# Editing a minibinder against NadR

The target is the transcription repressor NadR, from the Terrabacteria group.

Target sequence: MTQQTAPQETTYSTEERRREIVRLLKQANAPLTGTTLADHFGVSRQVIVQDIAVLRAAGEEIHASPRGYYMHPPGRTVWRSVVAVRHTPEQTEDELLALVDVGVEVVDVIVEHPIYGELRGNLHIASRADVAQFMQQLRETKAHLLSELTDGLHLHTLEARTNEALVRAREVLREKGYLVE

Starting binder sequence: SPPINIEIVDVVQHSDNASSIVFDLSDGRRIVAVVIKNSSGEWELLIYPKGDRPKVLVIKKEINPDTAAFLVLIMMASSSSGKIRRRYRLRRR

Backbone model:
């Protein structure tokens, strides 16, 4: 029996690698990063980026997020709400911590651009660890928040396992003076 | 500080709905981005400034390389006032 139980680091063709990317993503319980995939296959991260683009263009349902790539969203019922907020960039961490601490996931940030219309940035921030990682990534990459385009005004899509968590999230935002009603 | 400028240095078109783009910023950063039309018909820009976690922007209008450059400047520089320079060959794969 010639069953291969581990990838052979020296012999993946481009097509074999792409098939294996899909298999790994289908098996994963959480998003896989481009670096994780690059390390697994012994290729550069740029090669993985190109592979994902080709796979998505060919119709594979691969999704991208700040946490990595995935094919299957979490399979549970969630409550969903959109909130409008305004605050300074310096208040961003306080907002995000307050939201995750009441049990909501901050799915995205949405701003209106006068030329490009709705700009939606995916966040998928659900824990204090996610907030810390996001804030660190902003510092390391010198990235800017979309809300800076609109003087702090932005929307968030929030998701939670209970409606009560969404109610508490709005209450906390109101108490902090961030909620736009 | 002087504005950050951006140069589009490579564009590889994989299909009508997918491209890879390489940018050089005037501060020395090289940024890889991917443009995809997703299954909902919206356009995504995946920006890889460092590491393995893309920053993802979604808009309803098509993202051509110039639009991608503007969005990268917005996300990765202090303002959108930087100049966009084009030194690339469109390639199809």
């Amino acid at each position: 029996m010639t069953q291969q139980t581990a990838p052979q680091e020296t012999t993946y063709s481009t097509e074999e690698r792409r098939r294996e990317i899909v298999r790994l993503l289908k098996q994963a319980n959480a998003p896989l990063t481009g670096t994780t995939l690059a390390d697994h296959f012994g290729v550069s991260r740029q090669v993985i980026v190109q592979d994902i683009a080709v796979l998505r263009a060919a119709g594979e349902e691969i999704h991208a997020s700040p946490r990595g790539y995935y094919m299957h969203p979490p399979g549970r019922t969630v409550w969903r709400s959109v909130v409008a907020v305004r605050h300074t960039p310096e208040q961003t961490e306080d907002e995000l911590l307050a939201l995750v601490d009441v049990g909501v996931e901050v799915v995205d940030v949405i701003v209106e651009h006068p030329i490009y219309g709705e700009l939606r940035g995916n966040l998928h921030i659900a824990s204090r660890a996610d907030v810390a990682q996001f804030m660190q990534q902003l510092r390391e990459t010198k990235a800017h928040l979309l809300s800076e385009l609109t003087d702090g005004l932005h929307l968030h899509t929030l998701e939670a396992r209970t409606n009560e968590a969404l109610v508490r999230a709005r209450e906390v935002l109101r108490e902090k003076g961030y909620l736009v009603e | 500080s002087p504005p950050i400028n951006i140069e589009i240095v490579d564009v590889v078109q994989h299909s009508d709905n997918a491209s890879s783009i390489v940018f050089d910023l005037s501060d020395g950063r090289r940024i890889v981005a991917v443009v995809i039309k997703n299954s909902s018909g919206e356009w995504e820009l995946l920006i890889y400034p460092k590491g393995d976690r893309p920053k993802v922007l979604v808009i309803k209008k098509e993202i051509n390389p110039d639009t991608a450059a503007f969005l990268v400047l917005i996300m990765m520089a202090s303002s959108s006032s930087g100049k966009i320079r084009r030194r690339y060959r469109l390639r199809r794969r």

Every structure and outcome here is a computed view of the interface, with nothing measured in a lab.

## E44D

Problem: The starting design is the first template. Its Glu44, on strand 4, forms a salt bridge with target Arg56. What does aspartate do here?

Solution: The edit is predicted to weaken binding, and the variant's placement is uncertain. Aspartate keeps the charge but may be too short to reach the arginine.

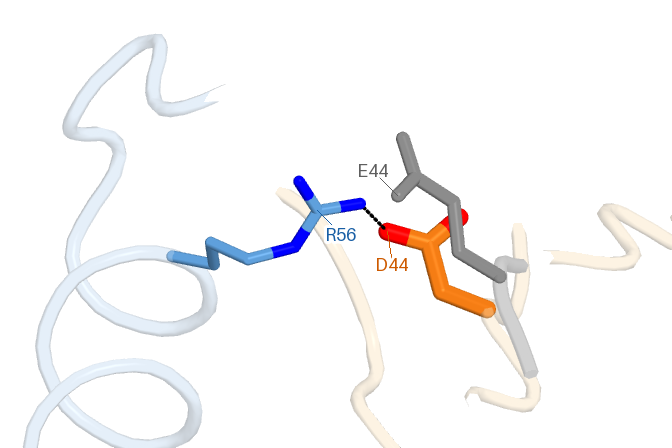
E44D beside target Arg56, with the old side chain gray, the new one orange and target residues blue. Only one of the repeated predictions is pictured each time, with dashes for its possible hydrogen bonds; the discussion ignores those that don't recur across predictions.

## D52Q

Problem: Binder loop residue Asp52 hydrogen-bonds to target Thr33 and rests against Thr33, Gly34 and Arg45. How does glutamine compare?

Solution: It underperforms in silico, with no reliable arrangement to inspect. A short acidic side chain probably suits the nearby arginine better than a longer, neutral one.

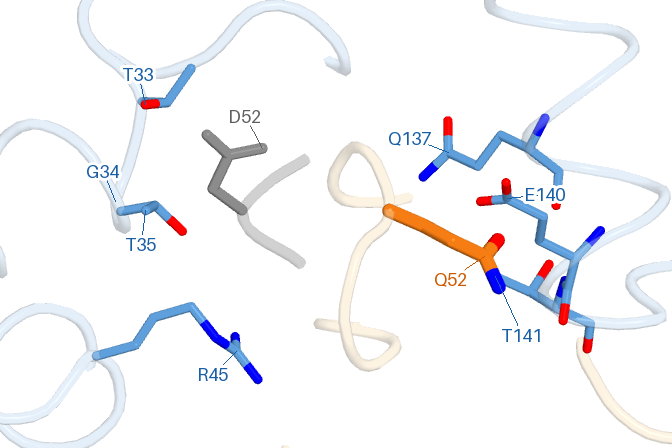
D52Q laid onto the template's pose, near target Thr33, Gly34 and Arg45.

## M76Q

Problem: Met76, on binder helix 1, lies against target Thr141 and Ala143. What happens with glutamine?

Solution: Predicted binding is reduced, and the new contacts are unclear. Glutamine is similar in length, so its polarity is the likely cost.

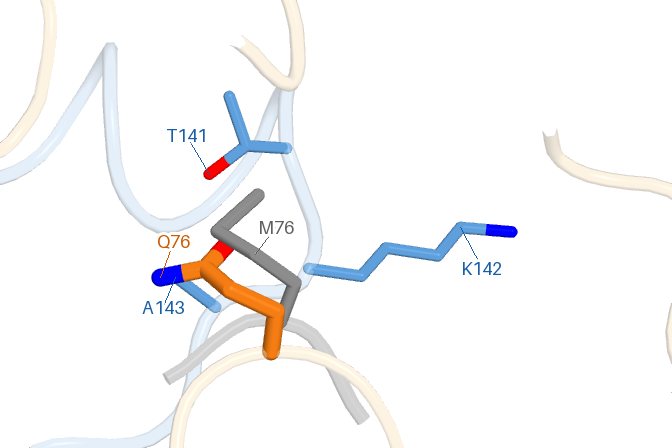
M76Q with target Thr141, Lys142 and Ala143.

## S39H

Problem: Ser39, in a binder loop, just grazes target Glu61. Where does a histidine variant rank?

Solution: It ranks level with the template, which stays. His39 meets target Gly59 and hydrogen-bonds to its backbone. Losses may offset this gain: binder Leu46 leaves target Ala64, and binder Asp52 leaves target Thr33.

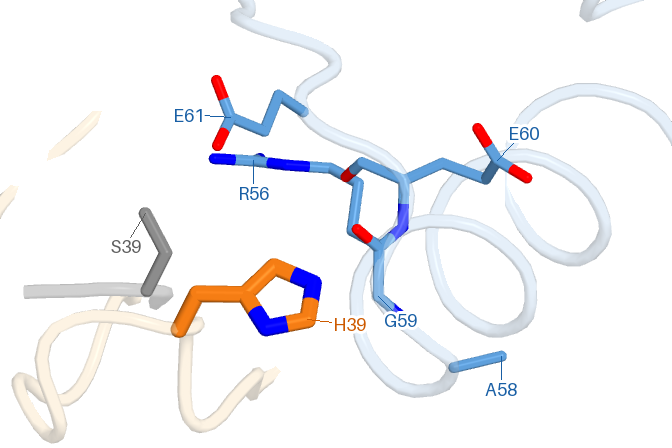
S39H near target Gly59, Glu60 and Glu61.

## L57I

Problem: Leu57, on binder strand 5, touches target Leu146. What follows from swapping in isoleucine?

Solution: Predicted binding is unchanged, and the edit is not kept. Ile57 only brushes target Leu119, Arg120 and Gly121, and the same contacts with target Ala64 and Thr33 drop away. The contacts do not explain why these losses cost so little.

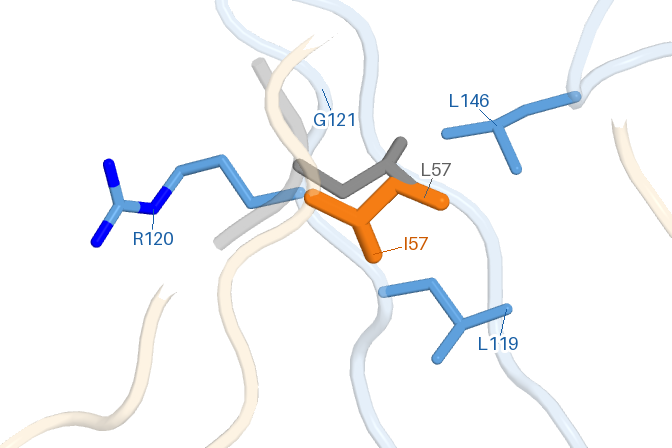
L57I among target Leu119, Arg120, Gly121 and Leu146.

## L46K

Problem: Leu46, on binder strand 4, sits against target Ala64. How does lysine fare?

Solution: The variant ranks far lower and has no dependable docking position. Other variants lose the Ala64 contact harmlessly, so the likelier cause is a positive charge in a nonpolar spot near target Arg56.

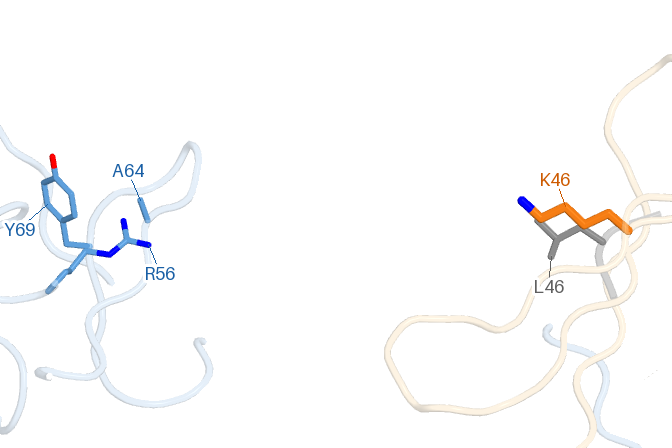
L46K with target Arg56, Ala64 and Tyr69.

## V58T

Problem: Val58, on binder strand 5, leans on target Arg120, and their backbones share a hydrogen bond. What does threonine change?

Solution: Predicted binding stays about the same, so the template keeps valine. Thr58 preserves both interactions, though binder Leu46 leaves target Ala64. Threonine's similar size and branching probably let it stand in.

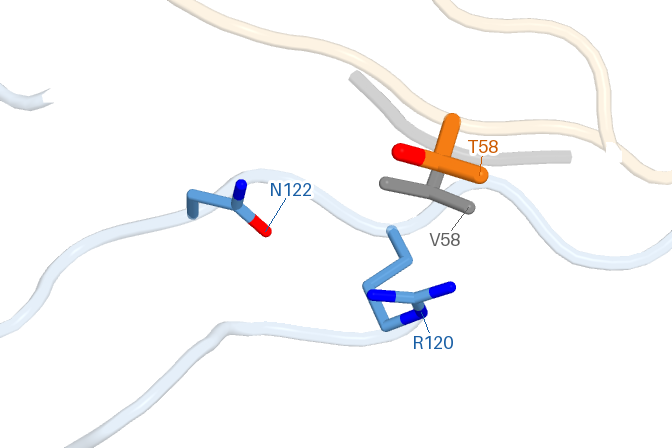
V58T beside target Arg120 and Asn122.

## V34D

Problem: Val34, on binder strand 3, makes only glancing contact with target Val49 and Ala53. What is the effect of aspartate?

Solution: The edit is predicted to strengthen binding greatly, and this variant becomes the template. Asp34 forms a salt bridge with target Arg45 and rests on target Val49. That charge pairing is the likely driver.

Neighboring contacts shift too. Binder His14 moves from target Val54 to Gln46, and binder Ile36 from target Arg56 to Val49. Binder Ser15 gains a hydrogen bond to target Gln50, while binder Tyr48 leaves target Val49.

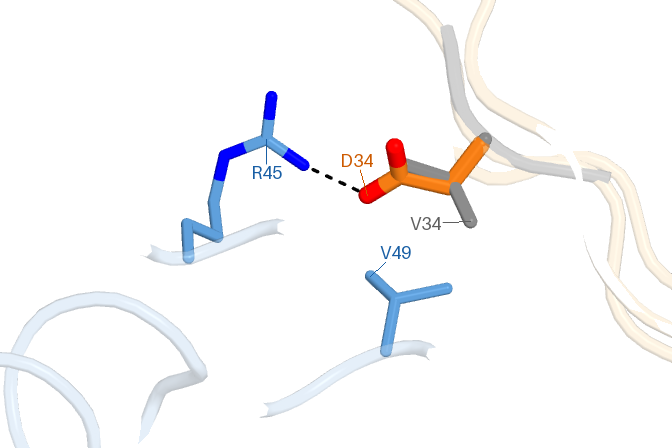
V34D with target Arg45 and Val49, the old binder laid onto the new pose.

## F70H

Problem: Phe70, on binder helix 1, contacts target His113 and Tyr116. How does histidine perform?

Solution: It outperforms the template in silico and is carried forward alongside V34D. His70 still lies against Tyr116 and now hydrogen-bonds to it, suggesting that a polar ring suits this tyrosine. Binder Ile59 and Leu71 also reach Tyr116, and binder Arg93 gains a hydrogen bond to target Gln46.

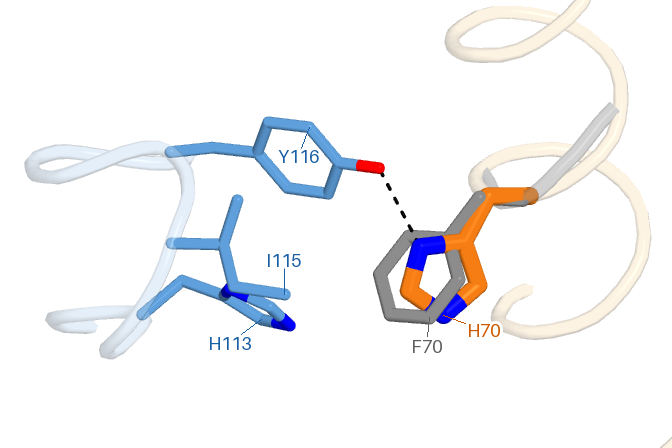
F70H near target His113, Ile115 and Tyr116.

## V32R

Problem: Val32, on binder strand 3, skims target Arg45. What comes of placing arginine here?

Solution: The ranking hardly moves, and the template stands. Arg32 also only skims Arg45, perhaps keeping the like charges apart. Binder Leu57 gains contact with target Leu119, while binder Arg93 loses its bond to target Gln46.

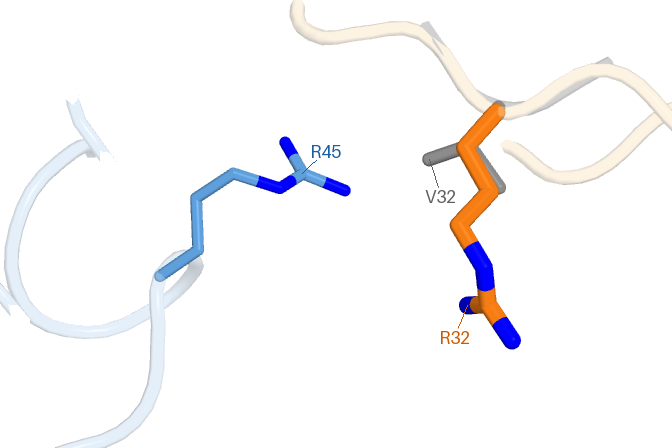
V32R beside target Arg45.

## T67Y

Problem: Thr67, on binder helix 1, rests against target Tyr116. How does tyrosine do in its place?

Solution: Predicted binding is sharply reduced. Tyr67 still touches Tyr116, but binder Ile59 and Leu71 lose it, and binder Lys61 loses its hydrogen bond to the backbone of target Ile115. The large ring probably crowds this cluster, outweighing new contacts from binder Asn38 to target Arg56 and binder Ile74 to target Tyr116.

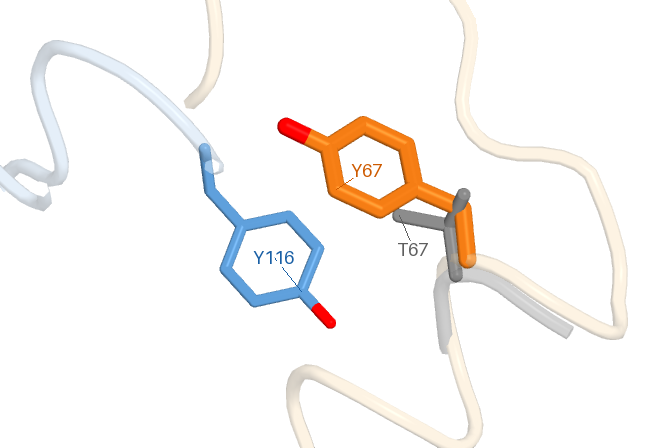
T67Y with target Tyr116.

## E44D with V34D+F70H in place

Problem: In the current template, binder Glu44 still pairs with target Arg56. What does aspartate do in this setting?

Solution: The variant ranks far lower and cannot be placed with confidence. Both tries at this edit suggest that the salt bridge needs glutamate's extra reach.

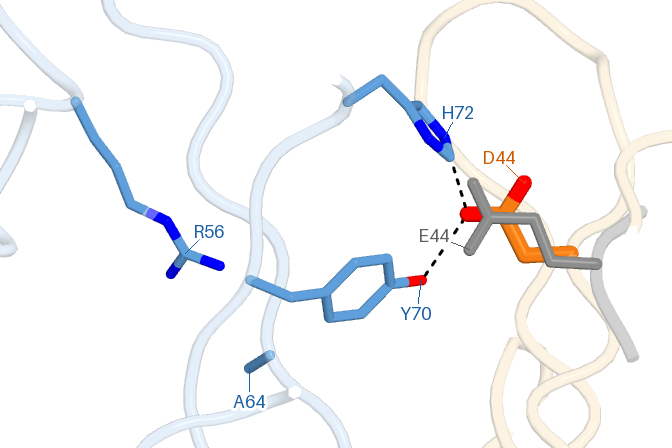
E44D near target Arg56, Ala64, Tyr70 and His72.

## L71F

Problem: Leu71, on binder helix 1, touches target Tyr116. What happens when it becomes phenylalanine?

Solution: The variant underperforms in silico by a wide margin. Phe71 reaches target Tyr116 and Leu119, but binder Ile59 loses Tyr116 and binder Ile36 loses target Tyr69. The rigid ring may push its neighbors out of position.

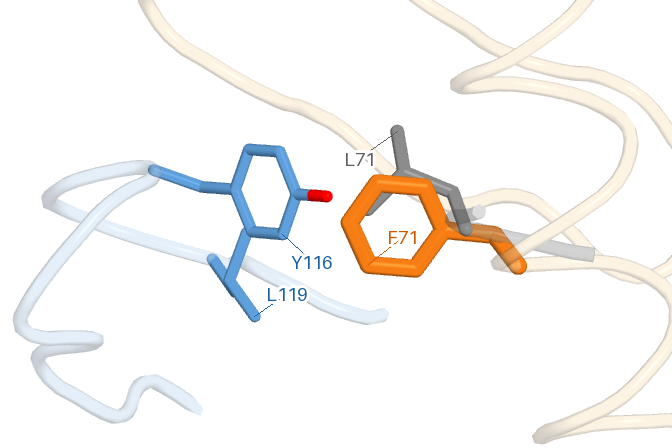
L71F beside target Tyr116 and Leu119.

## K50G

Problem: Lys50, in a binder loop, lightly brushes target Glu140 and Thr141. What does a change to glycine bring?

Solution: Predicted binding is essentially unchanged, and lysine stays. Gly50 makes no lasting target contact, so the lysine side chain probably contributes little.

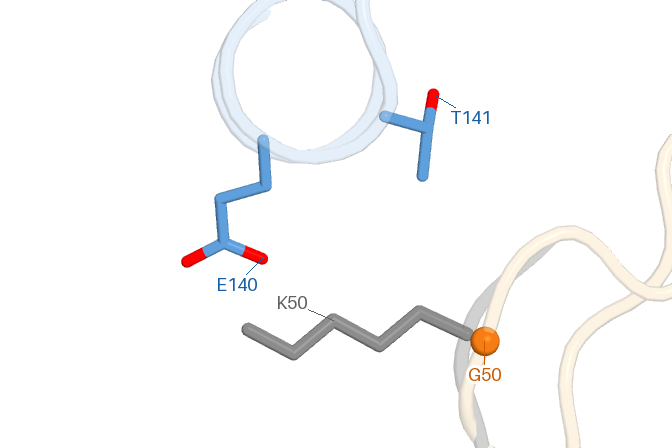
K50G near target Glu140 and Thr141.

## V58F

Problem: Binder Val58 meets target Arg120 through packing and a backbone hydrogen bond. How does phenylalanine compare?

Solution: It is predicted to weaken binding substantially. Phe58 keeps both interactions and reaches target Asn122, but binder Val56 no longer packs there. Binder Ile36 also loses target Tyr69, and binder Arg93 loses target Gln46. Since threonine is tolerated in an earlier template, bulk is the likely trouble.

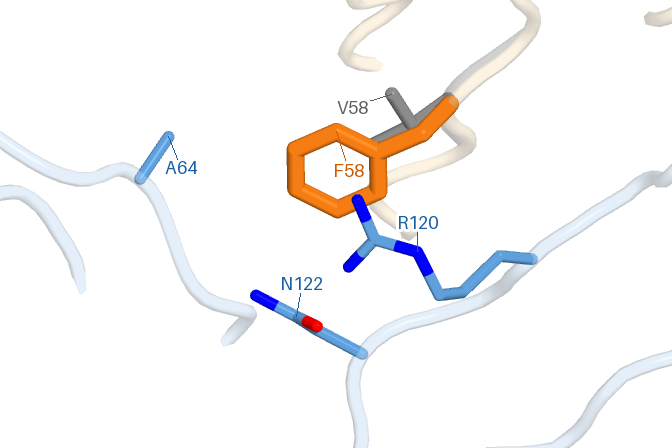
V58F with target Ala64, Arg120 and Asn122.

## K55I

Problem: Lys55, on binder strand 5, lies against target Ala143. Where does an isoleucine variant rank?

Solution: It ranks higher and becomes the template. Ile55 only grazes target Gln137 and Ala143, while binder Leu71 gains contact with target Leu119. The local contacts do not explain the improvement, though a β-branched residue may steady the strand.

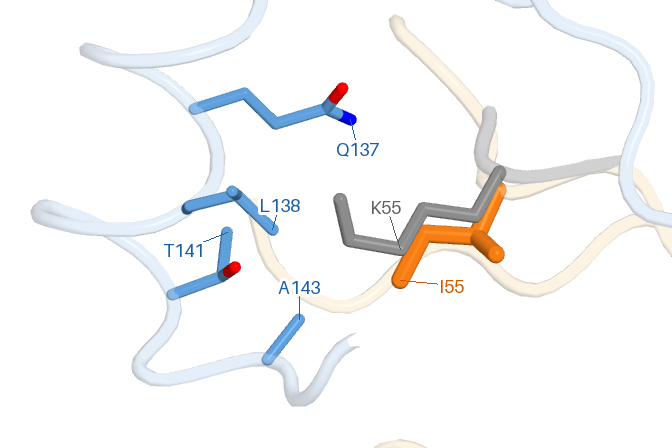
K55I among target Gln137, Leu138, Thr141 and Ala143.

## The overall best design

The best design carries V34D+F70H+K55I. It ranks far higher than the start, and its interface is predicted with confidence.

Final binder sequence: SPPINIEIVDVVQHSDNASSIVFDLSDGRRIVADVIKNSSGEWELLIYPKGDRPIVLVIKKEINPDTAAHLVLIMMASSSSGKIRRRYRLRRR

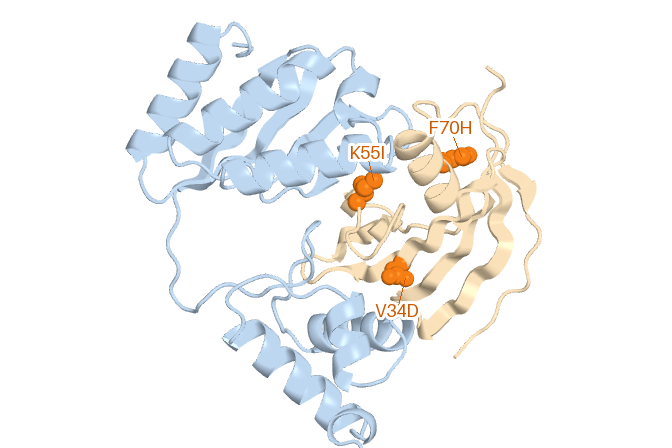
The final complex, with the target pale blue, the binder pale orange and the side chains of V34D+F70H+K55I as orange spheres.

## What NadR wants from a binder

The predictions favor acidic side chains facing the target's arginines. Binder Asp34, Glu44 and Glu42 pair with target Arg45, Arg56 and Arg120, respectively, and position 44 appears to need glutamate's length. Binder Asp52, which hydrogen-bonds to target Thr33, is preferred over glutamine.

They also favor backbone pairing of binder Val56 and Val58 with target Asn122 and Arg120. On this binder strand, position 58 suits a small branched side chain, and isoleucine is preferred over lysine at 55.

Around target Tyr116, the favored cluster is binder Ile59, Thr67, Leu71 and a hydrogen-bonding His70. Elsewhere, nonpolar binder side chains supply the packing: Leu46 against target Tyr69, Leu57 and Met75 against target Leu146, and Met76 against target Thr141 and Ala143.

The edits tried at binder positions 32, 39, 50 and 57 make little predicted difference. The predictions argue against lysine at 46, glutamine at 76 and aromatic bulk at 58, 67 or 71, where a larger side chain keeps its own contacts but its neighbors lose theirs.